The target is the MobA-like NTP transferase domain-containing protein from Priestia koreensis.

Target sequence: MRVVGLYLAAGNSTRLGKDKRFLPINNQPLASLAFVQALQSHLTELIVVVKSNDDLSWIPSIAYEKEYVHEWTFVVAKGGQSDSIKAGLRQAKQADAILIMLADQPFVTCQMINDRLTKWCCNPSLDYVATLYRSVLQPPIILSNKLFPKLFLLTGDQGARLILQSPVYKGSFIEESQLIDVDTLDDYNQLLDAMRQKGEREG

Starting binder: SDEGLTLEEKIEKLTIKFAEMFPRATKRHTNHLVSRVLVEYEEAKSVEEFLELAKEAAKDFLKRLGGRNEKLVEEFIEKLEKIAQ

In silico complex, binder last:
């Protein structure tokens, strides 16, 4: 089974005038955290979707070391989640499925990615495997190549969630307790508070 | 003699050939440059704007390899200009 990850990092995540991808978490850019986890997963390969003016400095040097990671590459997309998905799909040659990940979900782990891969591979009749967080189906999401024609029809800010709204597709999900996305400075502060509470419990 | 290629396919092929002139360029470097130039072609409002953006993309590509080569960049842009007109 050839499952290609799409790491969507081309979005306009500068709502507060700051590039959220660089907000520090343990001295690492926010966008680098889940990216490194995806590189350590059982994904066949990873396609990183970026904007044309991205200096790529959020990507840690370990990603370029062959002994740690499987194959990954870049694709440039214009704005909008639909354009990012389509750009990644055009690069994902002969994929049986894709796994969509968002750069603003720093708590996505290698194990979360692998659990979704296992569930999809064990249930090949499924059209998708999504993540359930706070009663909302969202990325990370695996989409079978049977859905690729529908993904090419997406426009503007539409994403994979539009597929999940249709009752004609057979889907499953895995529930997660922590999957904070970062949209605002308050979201970032809540993430830092959550990380501090985990450290206190462990100590 | 690629008379059956679309303009986008010609731009893609030319950009790949430019990247292949540099032994330090990996597939990752090439994919980044090619996809950037193609997006710029799609979004530019004029041939002049496209050529300016493609020139910056080529310069950034070489900077990531640790170098510069104004001559080869200009030759690449001249070839793009010929096929974009």
């Amino acid at each position: 089974m050839r499952v290609v990850g799409l790491y969507l990092a081309a979005g306009n995540s500068t709502r507060l005038g700051k590039d959220k991808r660089f907000l520090p978490i343990n001295n690492q850019p926010l966008a680098s955290l889940a990216f490194v986890q995806a590189l350590q997963s059982h994904l066949t390969e990873l396609i990183v979707v970026v904007k044309s003016n991205d200096d790529l400095s959020w990507i840690p040097s370990i990603a370029y070391e062959k002994e740690y990671v499987h194959e990954w590459t870049f694709v440039v997309a214009k704005g909008g989640q639909s354009d990012s998905i389509k750009a990644g799909l055009r690069q994902a040659k002969q994929a049986d499925a894709i796994l969509i990940m968002l750069a603003d979900q720093p708590f996505v782990t290698c194990q979360m990615i692998n659990d979704r891969l296992t569930k999809w591979c064990c249930n090949p009749s499924l059209d998708y495997v999504a993540t359930l967080y706070r009663s909302v189906l969202q990325p990370p999401i695996i989409l079978s190549n049977k859905l690729f024609p529908k993904l090419f029809l997406l426009t503007g800010d539409q994403g994979a969630r539009l597929i999940l709204q249709s009752p004609v597709y057979k889907g499953s999900f895995i529930e997660e307790s922590q999957l904070i996305d970062v949209d605002t400075l308050d979201d970032y502060n809540q993430l830092l508070d959550a990380m501090r509470q985990k450290g206190e419990r462990e100590g | 003699s690629d008379e059956g290629l679309t303009l986008e396919e010609k731009i893609e092929k030319l950009t790949i050939k430019f990247a292949e002139m540099f032994p330090r360029a990996t597939k990752r470097h090439t994919n980044h440059l090619v996809s950037r130039v193609l997006v710029e072609y799609e979004e530019a409002k004029s041939v002049e704007e496209f050529l300016e953006l493609a020139k910056e993309a080529a310069k950034d590509f070489l900077k990531r390899l640790g170098g510069r080569n104004e001559k080869l960049v200009e030759e690449f842009i001249e070839k793009l200009e010929k096929i974009a007109q």

All structures here are computer models, and every effect on binding is an estimate that no experiment has tested.

Round 1. In the binder's second helix, R36 touches target S52 and V76 and hydrogen bonds to the S52 backbone, E42 forms a salt bridge with target K78, and E43 rests against that lysine. What do R36→Q, E42→M and E43→H do to the interaction?

Result: They are predicted to loosen it greatly, so the starting design remains the current lead. The variant finds no reliable binding position. Removing both acids beside K78 may contribute, but the edits cannot be judged separately.

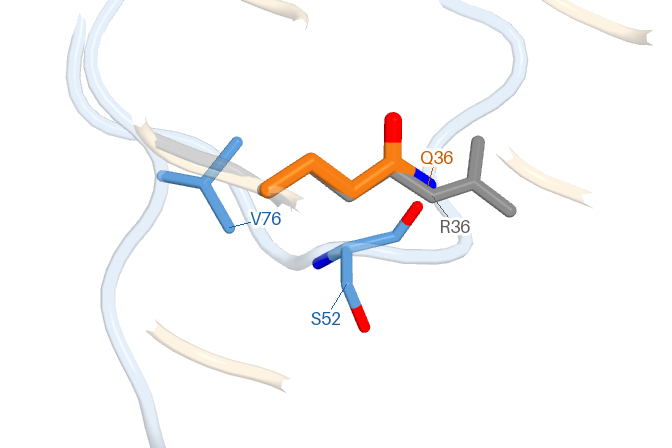
R36→Q, overlaid on the earlier pose near target S52 and V76, with the old side chain gray, the new one orange and target residues blue. Throughout, dashed lines are the polar contacts of just the one model drawn; a bond that most other predictions lack is treated as absent in the text.

Round 2. On the same helix, binder H32 lies against target L56 and F74, R36 holds target S52 and V76, and E40 grazes S52. Do H32→N, R36→Y and E40→M raise binding?

Result: They don't; predicted binding drops sharply, and the edits are discarded. The pose is too uncertain to read. Asparagine may cover the hydrophobic L56 and F74 less well than a ring does, though it is not tested alone.

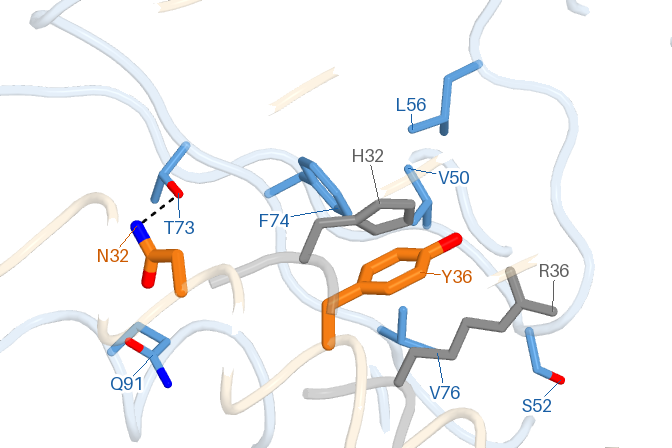
R36→Y and H32→N, with target residues including S52, L56, F74 and V76.

Round 3. Binder R28, early in the second helix, lies against target W72 and F74 and hydrogen bonds to the W72 backbone. What does R28→Q mean for target engagement?

Result: Probably much weaker engagement, so R28 stays. Glutamine keeps the local contacts, but farther along, binder R36 loses target V76, V39 loses target A77, and E42 loses its salt bridge. The cost may lie in how the whole helix sits.

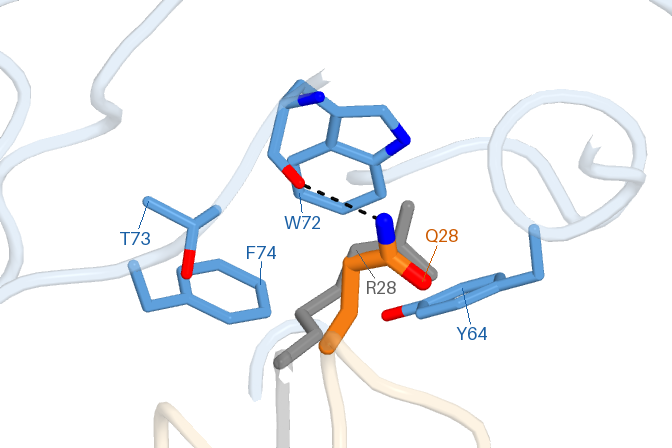
R28→Q, with target Y64, W72, T73 and F74.

Round 4. Binder S35 sits mid-helix against target V75 and V76, hydrogen bonding to the V76 backbone. R28 covers target W72 and F74, and E43 touches target K78. How does binding shift, if at all, with R28→I, S35→R and E43→N?

Result: The prediction shifts far downward, and nothing is kept. No dependable pose emerges. Arginine may be too large for serine's place against the target strand, and isoleucine's side chain cannot hydrogen bond.

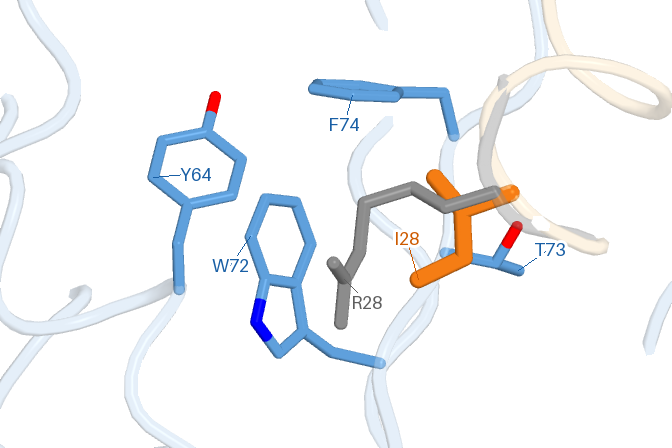
R28→I, overlaid on the earlier pose near target Y64, W72, T73 and F74.

Round 5. Binder D60, in the third helix, has no lasting contact with the target. What happens to affinity when D60→N is introduced?

Result: Predicted affinity falls steeply, and the current lead stands. N60 makes no lasting contact either, yet the binder moves. Its T26 and H29 reach target Y64, R28 trades its backbone bond from target W72 to H70 and leaves F74, and N31 loses its bond to target T73. Local contacts do not explain the movement.

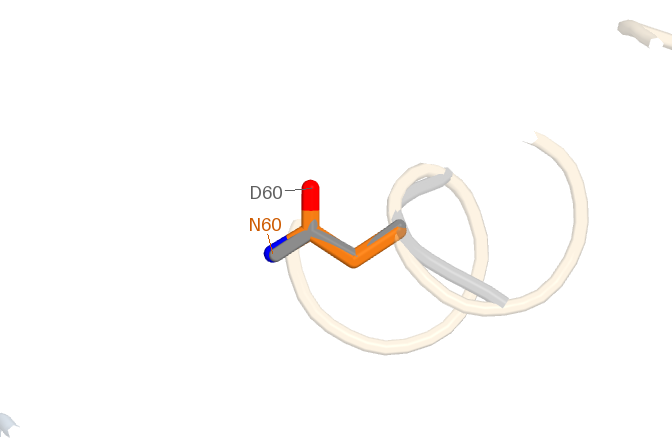
D60→N, with the old binder overlaid on the new pose and no target residue close enough to draw.

Round 6. Binder K27, in the second helix, only brushes target T73, while R36 holds target S52 and V76 and E42 pairs with target K78. Do K27→E, R36→I and E42→K hurt or help?

Result: They hurt badly in the prediction and are dropped. The model cannot place the binder with confidence. A lysine facing K78 could turn attraction into repulsion, although the other edits may share the blame.

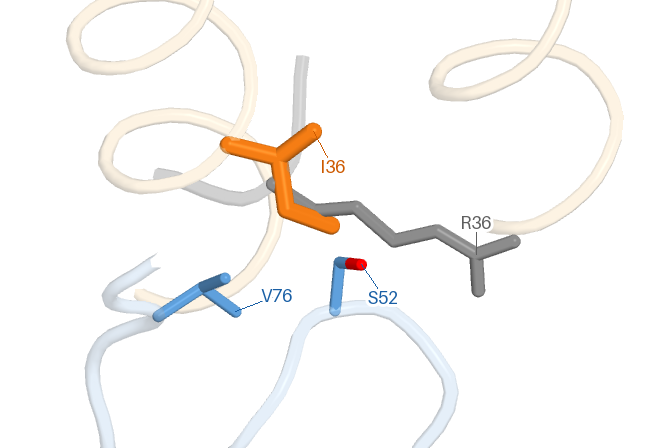
R36→I, with target S52 and V76.

Round 7. Binder R28, S35 and E42 meet the target at W72 and F74, at V75 and V76, and at K78, respectively. What do R28→K, S35→K and E42→F do to the interaction?

Result: They loosen the modeled interaction severely, leaving the current lead unchanged. Again no trustworthy pose appears. As in round 4, a long side chain replaces S35, which hints at crowding, but the salt-bridging acid is removed too.

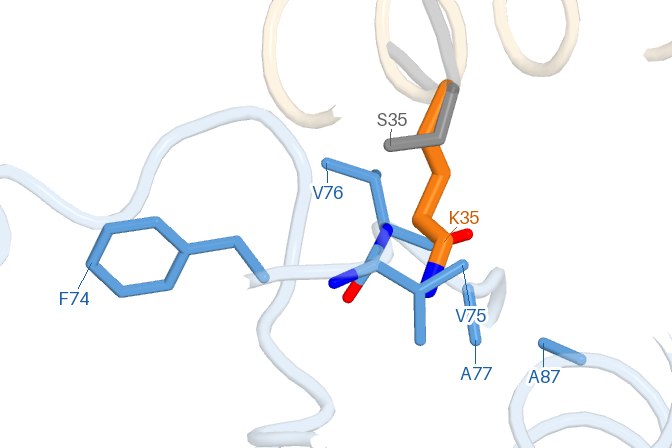
S35→K, overlaid on the earlier pose near target F74, V75, V76, A77 and A87.

Round 8. Binder R36 touches target V76 and bonds to the backbone of S52, in a target loop. Does R36→Y alone raise binding?

Result: It doesn't; it lowers predicted binding and is set aside. Tyrosine touches target S52, N53 and V76, now bonding to the N53 backbone. Binder E40 bonds to S52 and takes over the K78 salt bridge from E42, while V39 loses target A77. These gains apparently do not repay the losses.

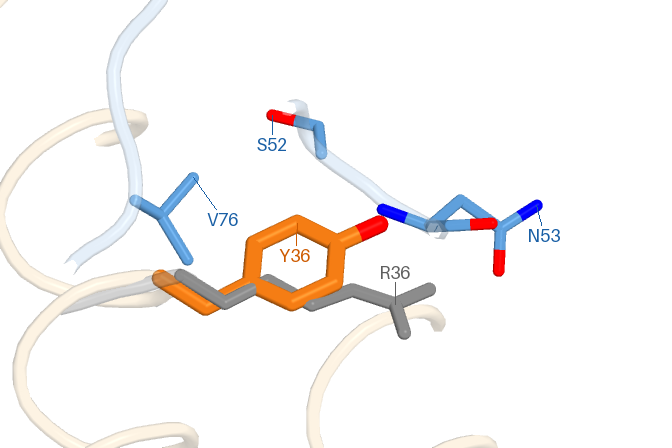
R36→Y, with target S52, N53 and V76.

Round 9. Binder F22 in a loop, L33 in the second helix and A84 in the fourth all lack steady target contacts. What do F22→M, L33→F and A84→L mean for engagement?

Result: Probably no real change in engagement, and the edits are not kept. The new residues also stay off the target, which likely explains the flat outcome.

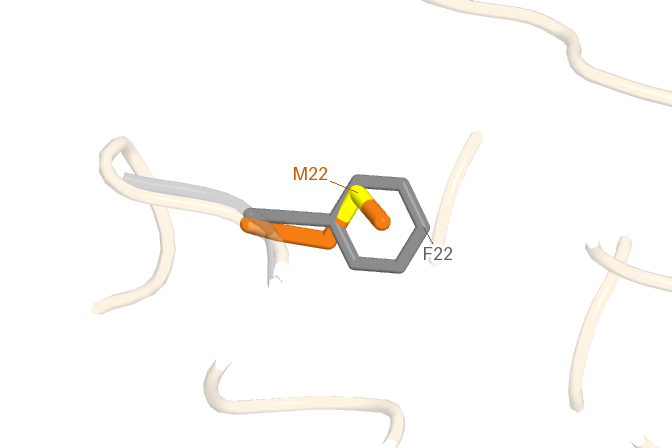
F22→M, with no target residue near enough to draw.

Round 10. Binder H32 rests on target L56 and F74. How does binding shift, if at all, with H32→Y?

Result: It shifts far downward in the model, so H32 stays. Tyrosine adds contact with target V50 and V76 and bonds to the D54 backbone. However, binder R36 slips from target S52 to N53, losing its hydrogen bond, and V39 leaves target A77. The larger ring may fit its own site at its neighbor's expense.

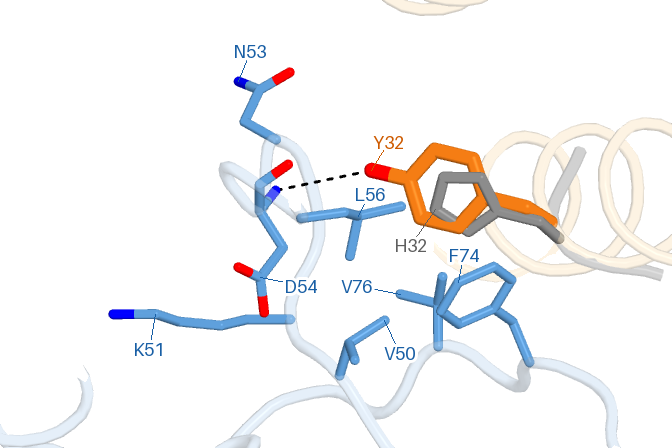
H32→Y, with target residues including V50, D54, L56, F74 and V76.

Round 11. Binder R64, in the third helix, bonds to the backbone of target D54 and D55 and touches L56. What happens to affinity with R64→N?

Result: Computed affinity falls, and the edit is dropped. N64 has no steady target contact, presumably because the shorter side chain cannot reach the loop in this pose.

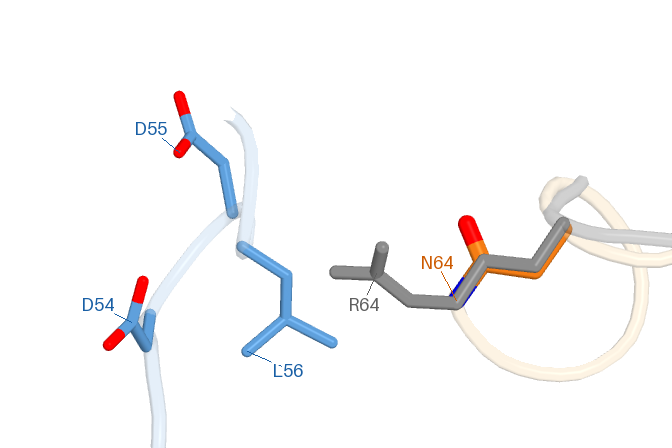
R64→N, with target D54, D55 and L56.

Round 12. Binder R28 lies along target W72 and F74 and bonds to the W72 backbone. Does R28→T hurt or help?

Result: It is predicted to hurt greatly, and R28 stays. The binder has no convincing pose. Short, branched threonine probably cannot span these aromatic residues, and it is also less favorable in a helix.

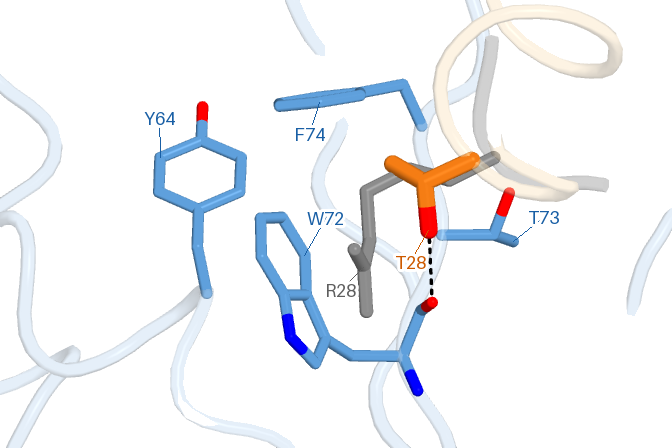
R28→T, with target Y64, W72, T73 and F74.

Round 13. Binder H32 touches target L56 and F74, R36 holds target S52 and V76, and D60 has no steady partner. What do H32→Y, R36→Y and D60→N together do to the interaction?

Result: They tighten the predicted interaction, and this variant becomes the current lead. Y32 covers target V50, L56, F74 and V76 and bonds to the backbone of K51, N53 and D54. Y36 lies against target S52 and N53, and N60 bonds to N53. Binder E40 replaces E42 in the K78 salt bridge, and V39 loses target A77.

Each edit lowered predicted binding alone, so the credit belongs to the combination. All three now meet the same target loop, suggesting that they support one shared arrangement.

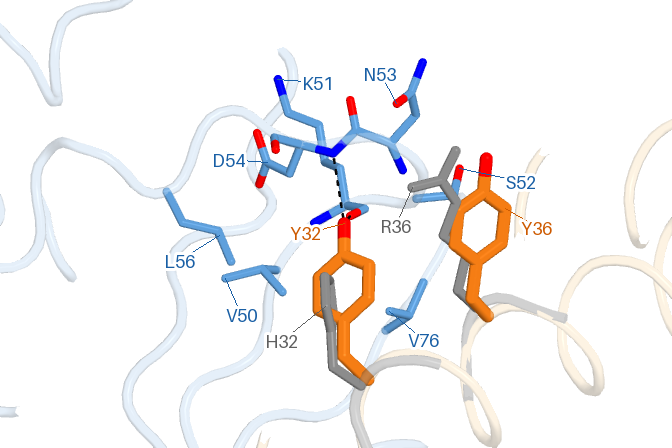
H32→Y and R36→Y, with target V50, K51, S52, N53, D54, L56 and V76.

Round 14. In the current lead, binder R28 touches target W72, T73 and F74 and bonds to the W72 backbone. Does R28→Q raise binding here?

Result: It doesn't; predicted binding is about flat, and R28 is retained. Glutamine keeps W72, F74 and the backbone bond, exchanging T73 for target Y64. This edit was costly in round 3, so the new hold on the target loop may make the binder more tolerant.

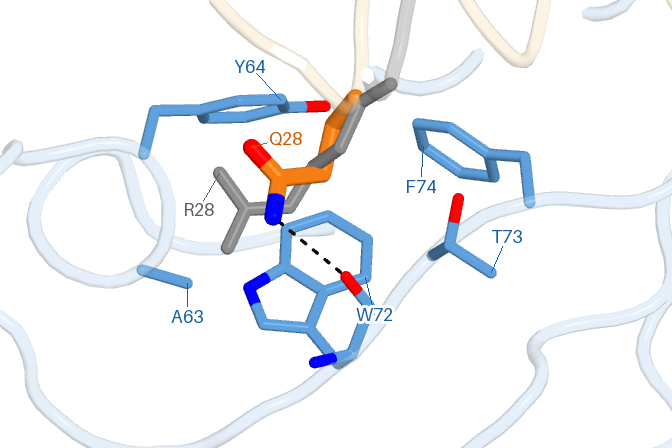
R28→Q, with target A63, Y64, W72, T73 and F74.

Round 15. Binder Y36 lies against target S52 and N53. What does Y36→T mean for engagement?

Result: Probably far weaker engagement, so Y36 stays. Threonine touches only S52, and a new contact between binder E56 and target N53 does not compensate. The ring's reach along the loop seems important in this design.

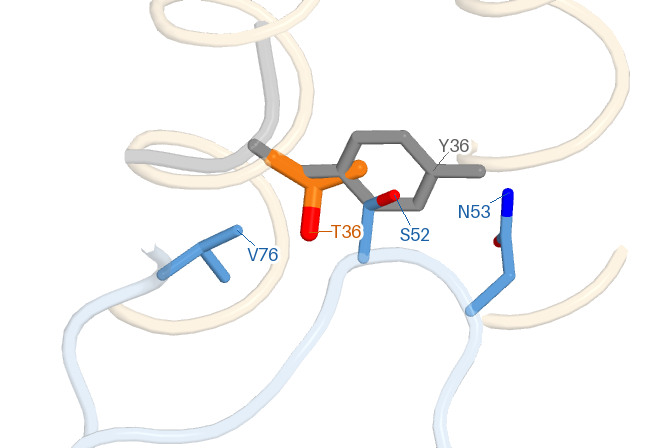
Y36→T, with target S52, N53 and V76.

Round 16. Binder R28 spans target W72, T73 and F74, with a bond to the W72 backbone. How does binding shift, if at all, with R28→S?

Result: The estimate shifts sharply downward, and the edit is discarded. Serine at this position keeps the backbone bond and touches target Y64 and F74, but no longer rests against W72 or T73. Since glutamine is tolerated in this design, covering W72 may matter more than charge.

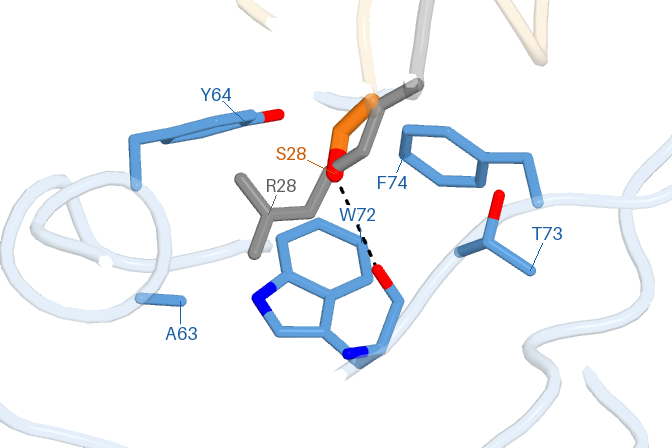
R28→S, with target A63, Y64, W72, T73 and F74.

Round 17. In the current lead, binder R64 bonds to the backbone of target D54 and touches L56. What happens to affinity when R64→N is introduced here?

Result: Predicted affinity rises, and the edit joins the current lead. N64 bonds to the backbone of both D54 and L56 while still touching L56. Binder T26, R28 and H29 gain contact with target Y64, although Y32 loses its bond to target N53 and V39 leaves target V76. Unlike in round 11, asparagine reaches the loop, perhaps because the round 13 edits seat the third helix closer.

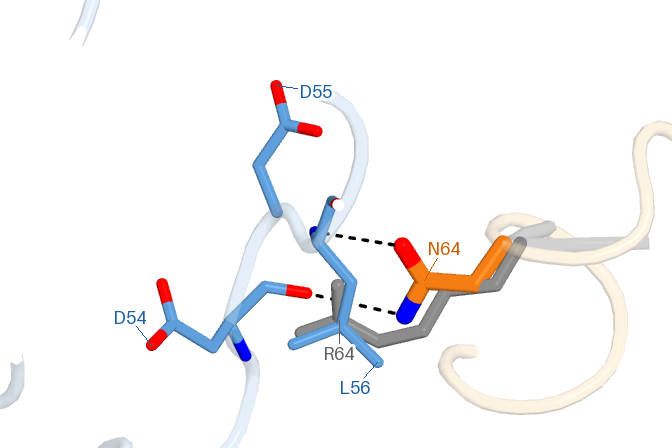
R64→N, with the old binder overlaid on the new pose near target D54, D55 and L56.

Round 18. Binder H29, in the second helix, touches target Y64. Y36 lies against target S52, N53 and V76 and bonds to the N53 backbone, and E40 forms a salt bridge with target K78. Do H29→W, Y36→F and E40→M hurt or help?

Result: They hurt predicted binding heavily and are not kept. W29 contacts target L56 and F74 instead of Y64, F36 keeps its neighbors but lacks the hydrogen bond, and M40 merely grazes S52. Binder T26 also loses target Y64, Y32 its D54 bond, and E43 its K78 salt bridge. The lost polar contacts are a plausible cause, but no single edit can be blamed.

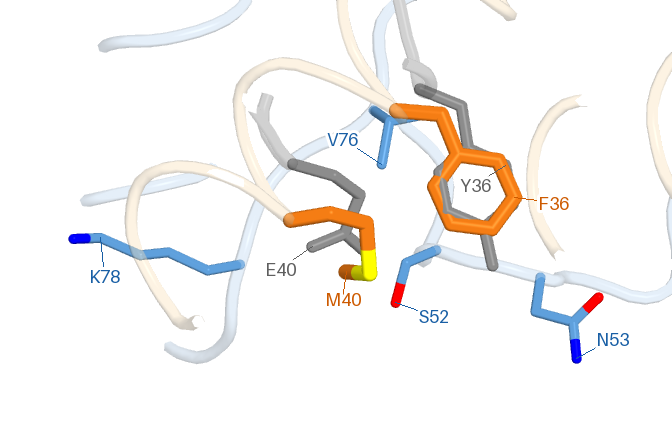
Y36→F and E40→M, with target S52, N53, V76 and K78.

The best design overall is the round 17 lead, carrying H32→Y, R36→Y, D60→N and R64→N. It is predicted to bind far better than the start, with a confidently modeled interface.

Final binder: SDEGLTLEEKIEKLTIKFAEMFPRATKRHTNYLVSYVLVEYEEAKSVEEFLELAKEAAKNFLKNLGGRNEKLVEEFIEKLEKIAQ

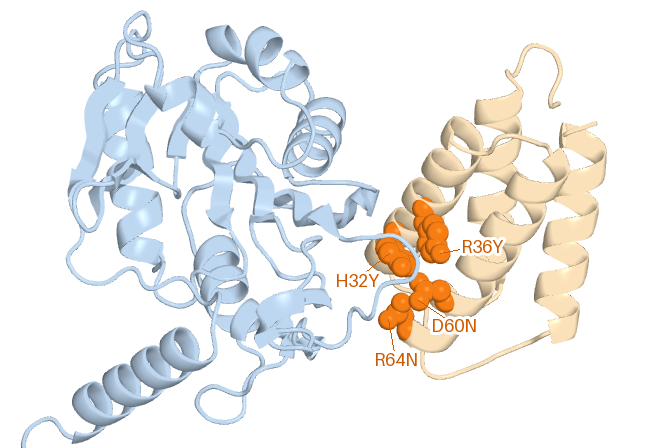
The final complex, with the target pale blue, the binder pale orange and the side chains that differ from the start as orange spheres.

The predictions favor a binder that lays its second helix along the target strand from W72 to V76 while gripping the loop from S52 to L56. At the loop, they favor binder Y32 and Y36, whose rings cover target V50, L56, F74, V76 and the loop's edge while bonding to its backbone. Binder N60 and N64 add short amides that hydrogen bond to target N53, D54 and L56. These residues are favored as a set, since each scores worse when placed alone in the starting design.

Along the strand, the models favor a long polar side chain at binder position 28, preferably arginine, over target W72 and F74, with T26 and H29 against target Y64. The best design also keeps N31 bonded to target T73, a small serine at 35 against V75 and V76, and V39 with the acids E40 and E43 around target K78.

The predictions argue against short side chains at 28 and threonine at 36. Less certainly, because these edits come only in groups, they also disfavor bulky residues at 35 and removing the acids that face K78.